# A nanobody against the helix and strand surface of an ABM domain

A tryptophan on a β-strand is the most distinctive residue of this site on an ABM domain-containing protein. Nearby runs a helical stretch that carries an arginine and is otherwise rich in alanine and glycine. This account follows a 121-residue nanobody through successive replacements, each step being compared with the current lead. The structures and the reported effects all came from computational prediction, and none was measured.

Target sequence: MAETLEITTLRPAAGRTAKDFVEANADINAYLQRQPGFLWRRIVGTNDGRIIDIVAYDSLPHARAGAAGITGEMADSPVHATIDHDSVDWQITTALQYRM

Starting nanobody: QVQLQESGGGLVQPGGSLRLSCAASGRIFSNSIMSWFRQAPGKEREFVAVAIGDDDSTFYADSVQGRFTVSRDDAKNTVYLQMNSLKPEDTAVYYCAISKSPYSYSSYKYWGQGTQVTVSA

The predicted pose of the binder on its target:
Amino acid sequence: MAETLEITTLRPAAGRTAKDFVEANADINAYLQRQPGFLWRRIVGTNDGRIIDIVAYDSLPHARAGAAGITGEMADSPVHATIDHDSVDWQITTALQYRM
Amino acid sequence: QVQLQESGGGLVQPGGSLRLSCAASGRIFSNSIMSWFRQAPGKEREFVAVAIGDDDSTFYADSVQGRFTVSRDDAKNTVYLQMNSLKPEDTAVYYCAISKSPYSYSSYKYWGQGTQVTVSA
Repeated sequence: MAETLEITTLRPAAGRTAKDFVEANADINAYLQRQPGFLWRRIVGTNDGRIIDIVAYDSLPHARAGAAGITGEMADSPVHATIDHDSVDWQITTALQYRM
Repeated sequence: QVQLQESGGGLVQPGGSLRLSCAASGRIFSNSIMSWFRQAPGKEREFVAVAIGDDDSTFYADSVQGRFTVSRDDAKNTVYLQMNSLKPEDTAVYYCAISKSPYSYSSYKYWGQGTQVTVSA
């Protein structure tokens, strides 16, 4: 079954680091573990200082539901203060190829 | 460049219902994040509901859960908020918004002008 990937590219807020972003994600990680269809998450850094946050779900509806809860349930997460919101690029992606 | 126009507000008695509409003049992508917010006099703007896509991927503030339903008709570039069992504390200006990401409301790029909902005995 093809995974649905939610991919967010961002930079840390002024005065913050990628480590700050990762540390501020404790409540988001717990939230994601409760979401139907959640499979795995990878947070990676690029050599130009961006963060790529990849969340995998088993379906598009589950990925959309997970994202909706970030807006509502997780609105007070400390993670938001670590993000340069103008830098954010967010997509729910469609698998064009799936190979094991 | 997306313009949003809310409609359907008005005066209603406690326990009544209203249906708000938000029409977009620009293109809405299938994964666009469409939300309702409200602002009561003297208070901060607060989240009400969000819909991502047209497949009932929705989330609601605790204060409206079970009473309000958000839906989308992407063919008509319109999002709706059905408000049932209205209470005086629901009195506010209601805004629709489109965001590029599911983060805080500061990441919402396009906002409507608002529509007044007043719930009064």

Residues are numbered sequentially along each chain, not by an antibody convention. In the starting model, the target's tryptophan, W90, met the binder's I33 in CDR1 and S101 and P102 in CDR3. The target's arginine, R64, made a hydrogen bond with binder N31 and a salt bridge with binder D55. CDR2 and the framework residue F47 covered the target helix from R64 to G72, while binder Y103 lay against target I70, H80 and I83.

## Step 1: S99A

The S99A variant had lower predicted affinity than the starting design. The binder's S99, in CDR3, had made no steady contact with the target, yet the variant could not be placed with confidence. The contacts did not explain the loss, and the starting design remained the current lead.

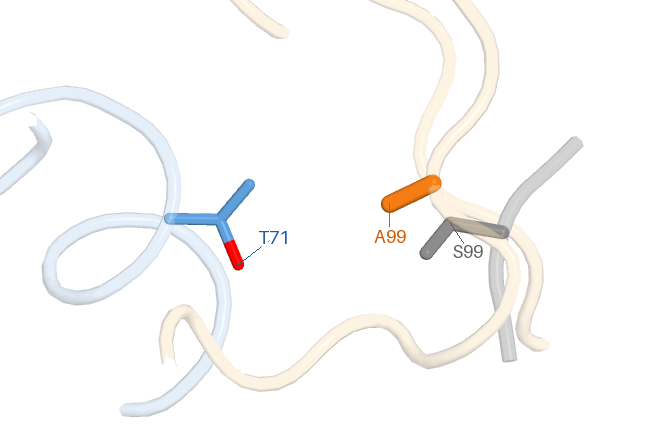
S99A near target T71, with the old side chain in gray, the new one in orange and the target in blue. These views use one predicted model apiece and draw its polar contacts as dashes; the text goes by what most predictions agree on, which may be fewer bonds.

## Step 2: S32A/I33P/I52V

When S32A/I33P/I52V was evaluated, it was predicted to bind more weakly than the current lead. No reliable pose emerged. In the lead, binder S32 had no lasting contact, I33 rested on target W90, and I52 lay against target R64, A67 and A68. Proline restricts the backbone and valine shortens the side chain, but their effects could not be separated. The variant was set aside.

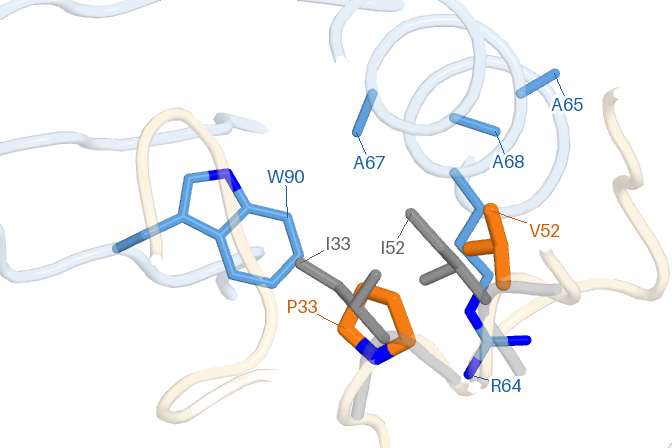
I52V and I33P laid onto the earlier pose, with target R64, A65, A67, A68 and W90.

## Step 3: I52V/S104G/S106E

Bearing I52V/S104G/S106E, the binder was predicted to bind much more strongly. V52 kept the isoleucine's contacts with target R64, A67 and A68. In CDR3, E106 packed against target H85, which serine had only grazed, and G104 brushed target H80. Binder N31 also gained target I92, and binder V50 gained target T71. The longer reach of glutamate may have helped, although no replacement was isolated. This design became the current lead.

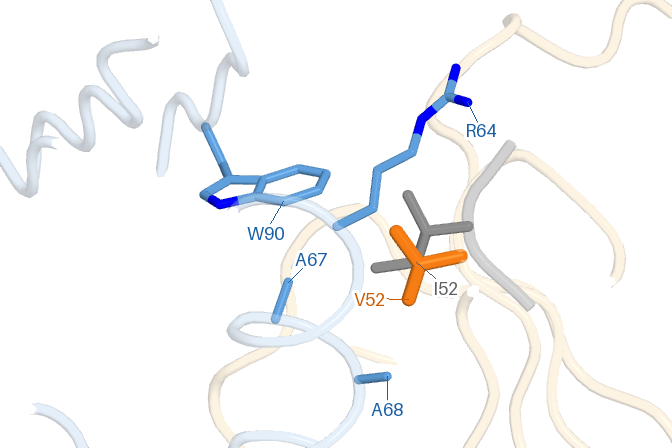
I52V beside target R64, A67, A68 and W90.

## Step 4: D56G

The notable point about D56G was that it left the predicted interaction about the same. Neither aspartate nor glycine at this CDR2 position held a steady contact, so the side chain appeared dispensable. The neighbouring D55 regained its salt bridge with target R64 without clear benefit, and the current lead was kept.

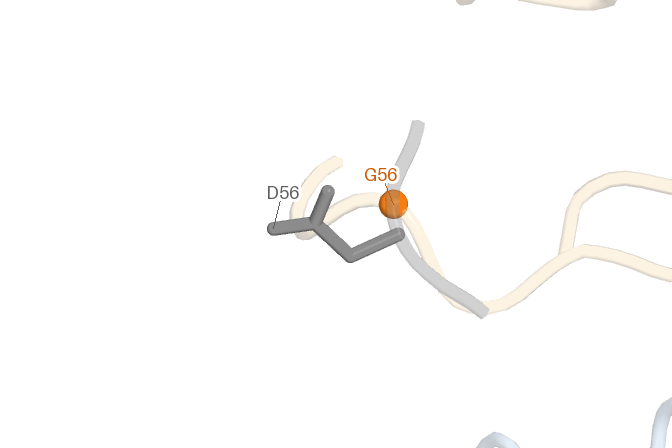
D56G, with no target residue close enough to be drawn.

## Step 5: F29D/S101N

Swapping in F29D/S101N gave a stronger predicted binder. Position 29, in CDR1, stayed clear of the target before and after. In CDR3, S101 had packed against target W90, whereas the longer asparagine reached target V88 as well. That wider coverage was a plausible source of the gain, though an indirect effect of D29 remained possible. Both replacements were carried forward.

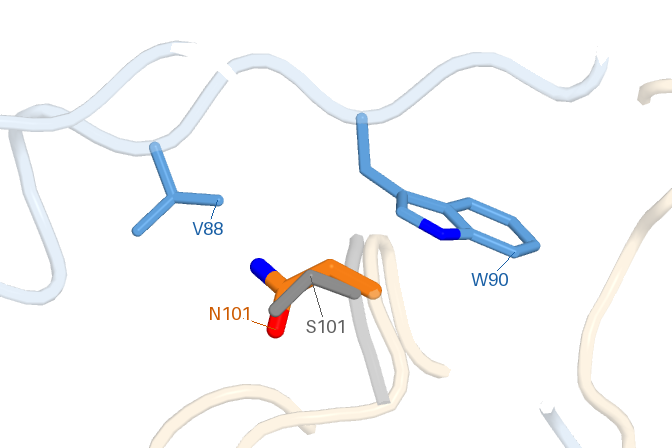
S101N beside target V88 and W90.

## Step 6: D54Q/P102N

The binder bearing D54Q/P102N was predicted to hold the target far less well than the current lead. It had no dependable pose. In the lead, binder D54 formed a salt bridge with target R64, and P102 sat against target A67, I70, T71 and W90. One replacement removed a complementary charge, and the other put a flexible polar residue in place of a rigid nonpolar ring. Either could have been costly, and neither was kept.

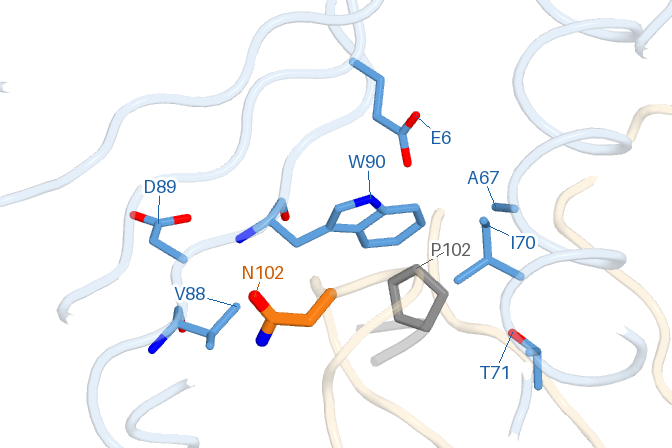
P102N laid onto the earlier pose, with target residues including A67, I70, T71 and W90.

## Step 7: N101S/Y103R/E106S

The N101S/Y103R/E106S variant showed a large fall in predicted affinity. Binder Y103 had packed against target T8, I70, H80, I83 and W90, with a hydrogen bond to T8. Of these partners arginine kept only I83, along with a backbone hydrogen bond to target H85. It formed a salt bridge with target D53 but came close to the like charge of target R41.

The serines also gave ground: S101 lost target V88 and S106 scarcely reached H85, although binder S107 now packed there. The new salt bridge evidently could not offset the combined losses, and the lead stood.

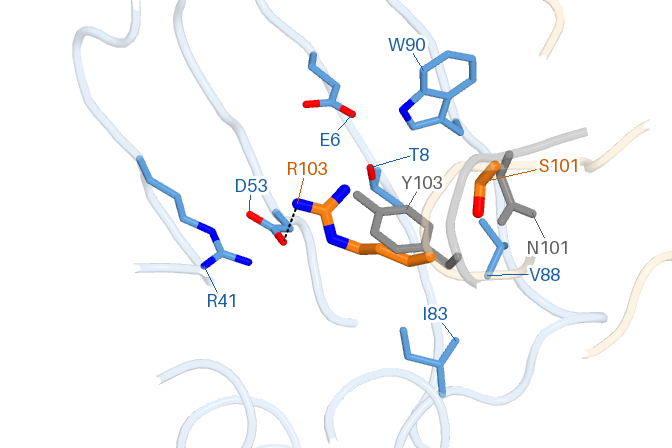
Y103R and N101S with target residues including T8, R41, D53, I83, V88 and W90.

## Step 8: S57A

On evaluation, S57A was predicted to bind more strongly than the current lead. Serine at this CDR2 position had packed against target R64, and alanine added target A65. Because the replacement came alone, the gain could be assigned to it. A methyl group probably suited this patch of helix better than a hydroxyl with no hydrogen-bonding partner on the target. A57 joined the lead.

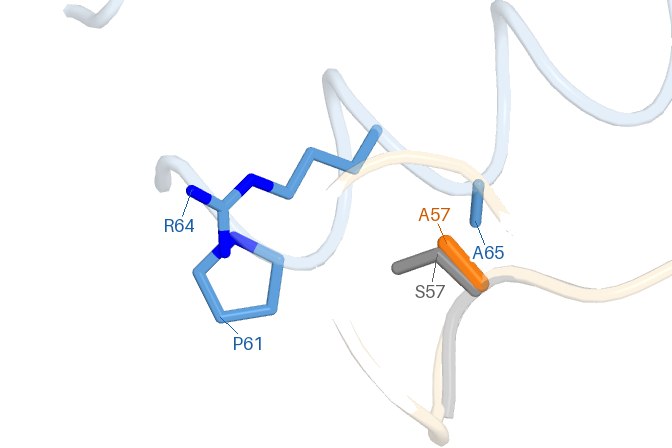
S57A beside target P61, R64 and A65.

## Step 9: V52N/A57V

With V52N/A57V, the binder was expected to bind much less strongly. The model gave no confident placement. Binder V52 had covered target R64, A67 and A68, and A57 had covered R64 and A65. An amide may have been ill suited to the alanines, or a branched side chain too bulky at position 57. The current lead was retained.

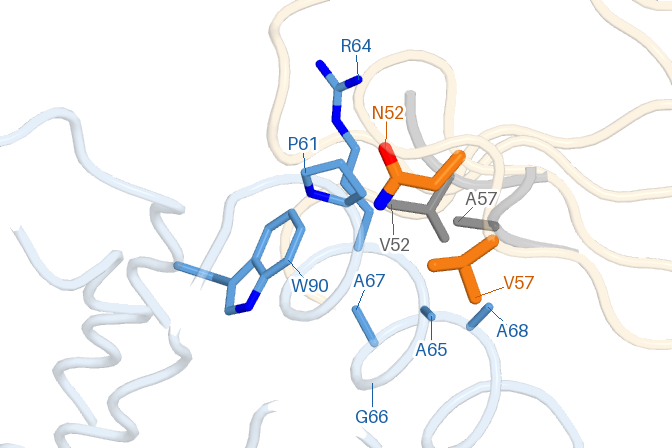
V52N and A57V laid onto the earlier pose, with target residues including R64, A65, A67 and A68.

## Step 10: F59L

The main thing about F59L was that it greatly weakened the predicted interaction. The phenylalanine in CDR2 had spanned target A68, G72 and E73, while leucine reached only A68. Binder A57 also lost target A65, and target T71 exchanged binder P102 for I33 and Y108. Glycine leaves a helix backbone exposed, and a broad, flat ring probably covered that surface better than a branched chain could. F59 stayed.

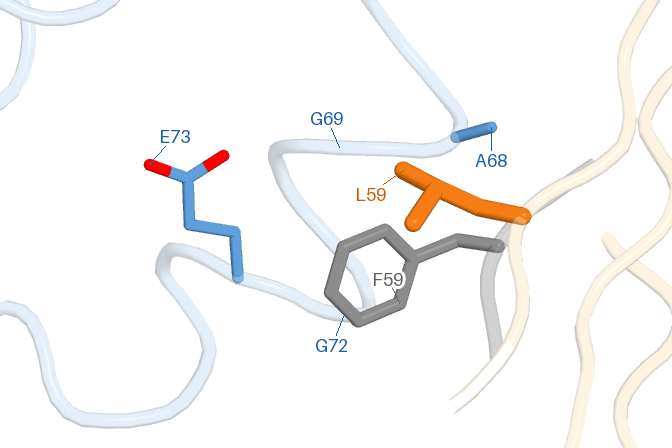
F59L beside target A68, G69, G72 and E73.

## Step 11: I33P/D56G/Y105R

Swapping in I33P/D56G/Y105R left an about equally good predicted binder. P33 only skimmed target T71 and W90, where isoleucine had packed on W90, and binder S30 lost its backbone hydrogen bond to target R64. G56 remained out of contact. R105 made a salt bridge with target D76, whereas tyrosine had had no steady partner. Gains and losses may have cancelled, and the lead was unchanged.

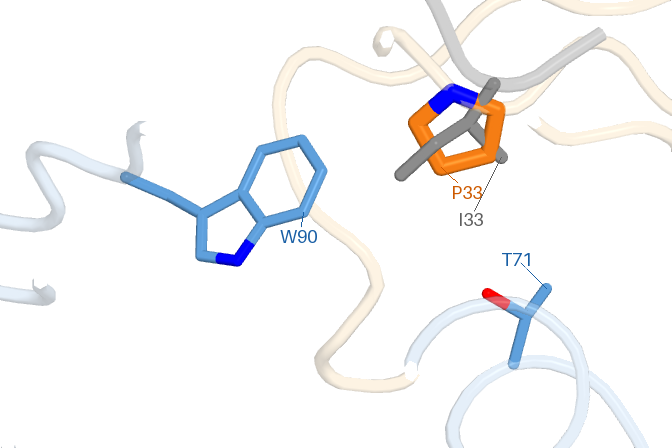
I33P beside target T71 and W90.

## Step 12: I33G/A57Y/F59G

The binder bearing I33G/A57Y/F59G held the target far worse than the current lead in the prediction. Its pose was unresolved. The glycines removed the side chains that had met target W90 and target A68, G72 and E73, while tyrosine brought a large ring to the spot where alanine had met target R64 and A65. The loss of F59 was a likely contributor, given step 10. Nothing was carried forward.

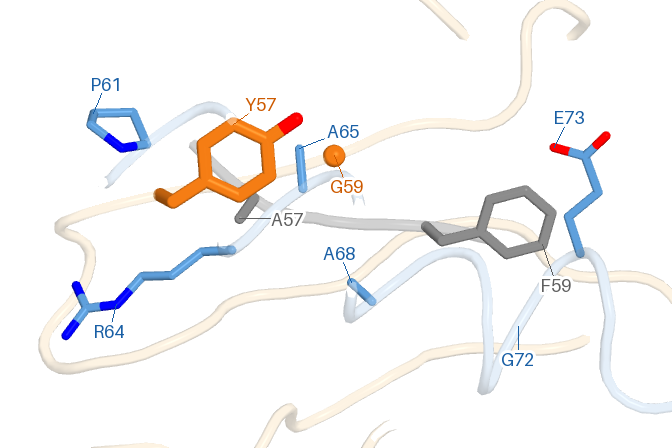
A57Y and F59G laid onto the earlier pose, with target P61, R64, A65, A68, G72 and E73.

## Step 13: S30Y/T58F/F59T

For the S30Y/T58F/F59T variant, computed affinity dropped sharply. Y30 preserved the backbone hydrogen bond to target R64, and F58 lost threonine's faint contact with target A68. T59, like leucine before it, kept A68 but gave up G72 and E73. Binder V52 lost target A67, and contacts around target T71 were rearranged. An aromatic ring one position away apparently could not stand in for F59, and the lead held.

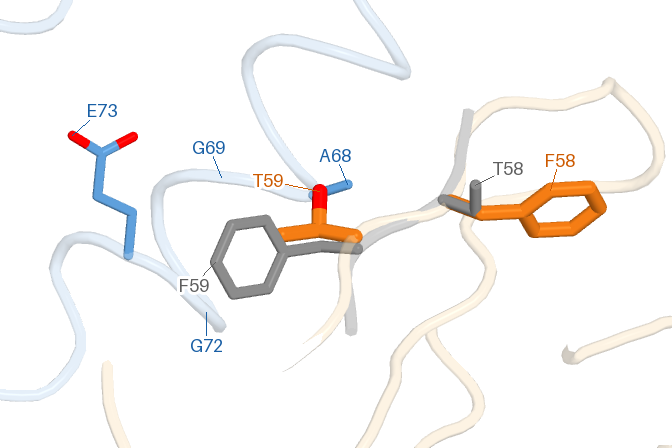
F59T and T58F with target A68, G69, G72 and E73.

## Step 14: S35A/V52Y/A57S

Once evaluated, S35A/V52Y/A57S was predicted to bind far more weakly than the current lead. Y52 kept valine's partners, added target W90 and hydrogen-bonded to the backbone of target R64 and A68. However, binder S30 and N31 lost their hydrogen bonds to R64, and N31 left target I92. S57 gave up target A65, and A35 lost a marginal contact with target T71. The large ring may have displaced CDR1, on top of the reversal of step 8. The variant was dropped.

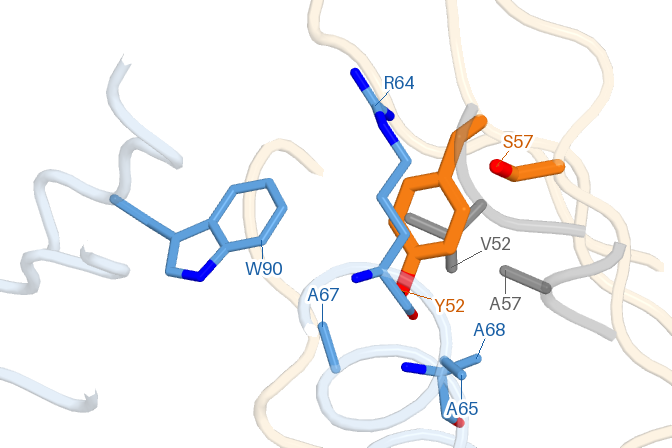
V52Y and A57S with target R64, A65, A67, A68 and W90.

## Step 15: S30G/G53K/F59Q

Carrying S30G/G53K/F59Q, the binder was modelled as binding much less strongly. G30 lost the backbone hydrogen bond to target R64, and binder K53, like the glycine before it, hardly touched that arginine. Q59 packed on target E73 and hydrogen-bonded to its backbone but abandoned A68 and G72. Binder N31 lost target R64 and I92, and V52 lost target A67. The new polar contact seemed a poor exchange for this lost coverage, and the current lead remained.

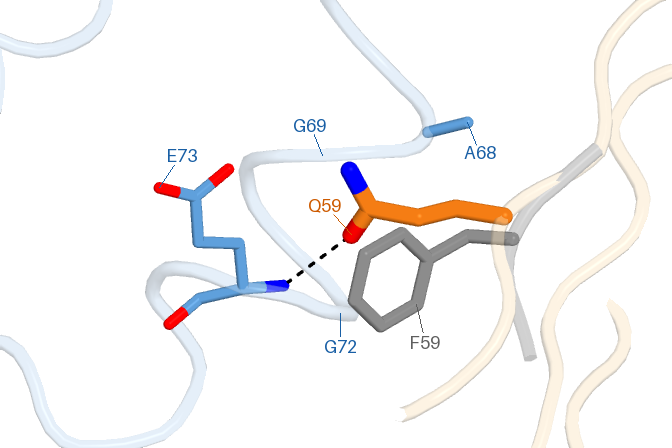
F59Q beside target A68, G69, G72 and E73.

## Step 16: S99A/Y105R/S107A

The point to note about S99A/Y105R/S107A was that it strengthened the predicted interaction. None of these CDR3 positions contacted the target steadily before or after, and the R105 salt bridge of step 11 did not appear. The contacts offered no explanation, although a change in loop conformation was conceivable. S99A alone had been unfavourable in the starting design, so its effect may have depended on its surroundings. All three entered the lead.

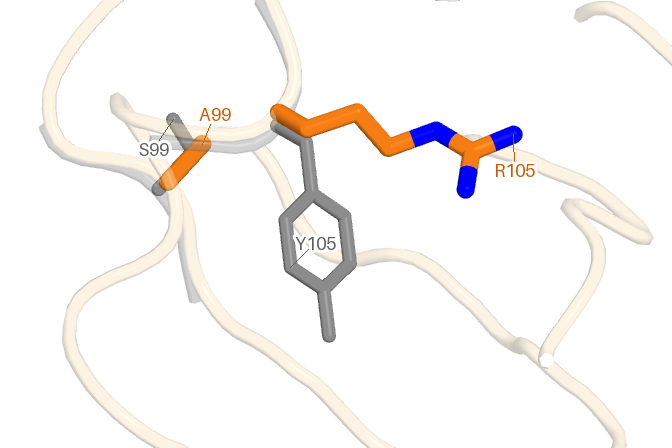
Y105R and S99A, with no target residue close enough to be drawn.

## Step 17: G53L/F59L/E106N

Swapping in G53L/F59L/E106N produced a much weaker predicted binder. No trustworthy pose was obtained. In the lead, binder G53 lay at the fringe of target R64, F59 covered target A68, G72 and E73, and E106 packed on target H85. F59L had already been damaging alone, so the other replacements could not be judged. The lead was kept.

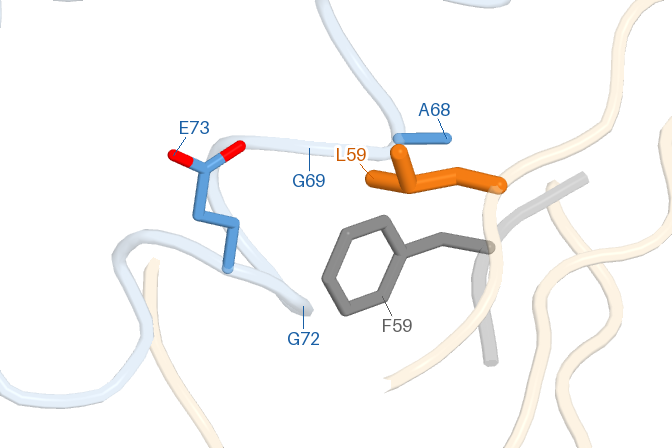
F59L with target A68, G69, G72 and E73.

## Step 18: D54E

The binder bearing D54E was predicted to hold the target about as well as the current lead. The longer acid lost the salt bridge with target R64, but binder D55 took it over and also packed against target P61 and R64. Binder F59 lost target A68. The adjacent acids appeared able to substitute for each other, and D54 was retained.

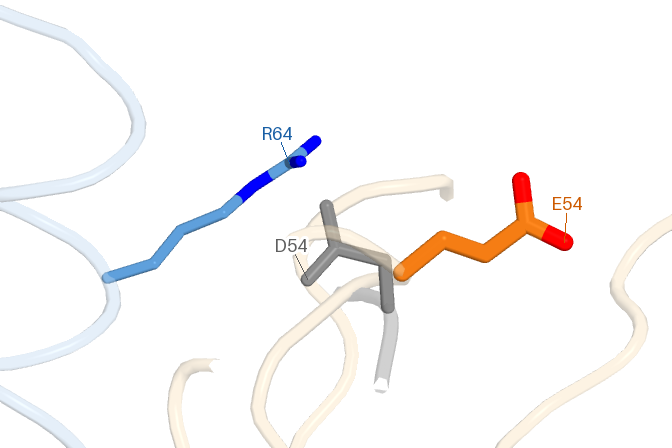
D54E beside target R64.

## Step 19: V52I/A57V

The V52I/A57V variant had greatly reduced predicted affinity. I52 met the same target residues as valine, namely R64, A67 and A68. V57 added target P61 to R64 and A65, and binder D55 gained a salt bridge with R64. The contacts alone did not account for the decline. Extra bulk may have held CDR2 too far from the helix, which would also fit the result with A57V in step 9. Neither replacement was adopted.

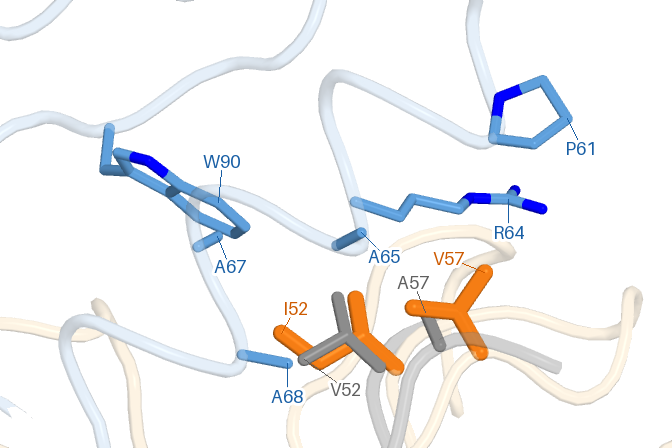
V52I and A57V with target P61, R64, A65, A67, A68 and W90.

## What the target asks of a binder

The best design overall came from step 16 and carried F29D/I52V/S57A/S99A/S101N/S104G/Y105R/S106E/S107A. It had a confidently modelled interface and was predicted to bind far better than the starting nanobody.

Final nanobody: QVQLQESGGGLVQPGGSLRLSCAASGRIDSNSIMSWFRQAPGKEREFVAVAVGDDDATFYADSVQGRFTVSRDDAKNTVYLQMNSLKPEDTAVYYCAIAKNPYGREAYKYWGQGTQVTVSA

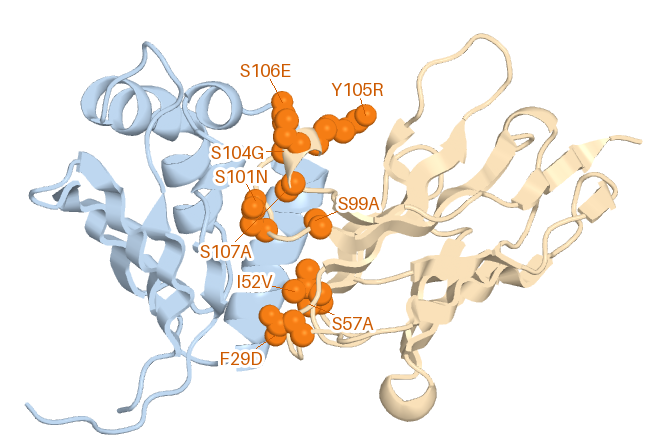
The final complex, with the target in pale blue, the binder in pale orange and side chains that differ from the start as orange spheres.

Along the target helix, the predictions favoured small nonpolar side chains beside a flat aromatic one. Binder V52 and A57 fitted against target R64, A65, A67 and A68, while F59 covered A68, G72 and E73, supported by V50 and F47. The preferences for alanine over serine at 57 and phenylalanine over leucine at 59 were the clearest, having been tested singly. Target R64 was served by hydrogen bonds from binder S30 and N31 and by an acid at 54 or 55.

Around target W90, the favoured designs placed I33, an asparagine at 101 that also reached target V88, and a proline at 102 that also met target A67 and I70. Binder Y103 combined broad ring packing with hydrogen bonds to target T8 and H85, and E106 rested on H85. These preferences were less certain, since the positions were only changed in combination.

The predictions argued against larger or more polar residues at binder positions 52 and 57, against removing the ring at 59, and against combinations that disturbed P102 or Y103. New salt bridges and hydrogen bonds did not rescue designs that gave up this close fit.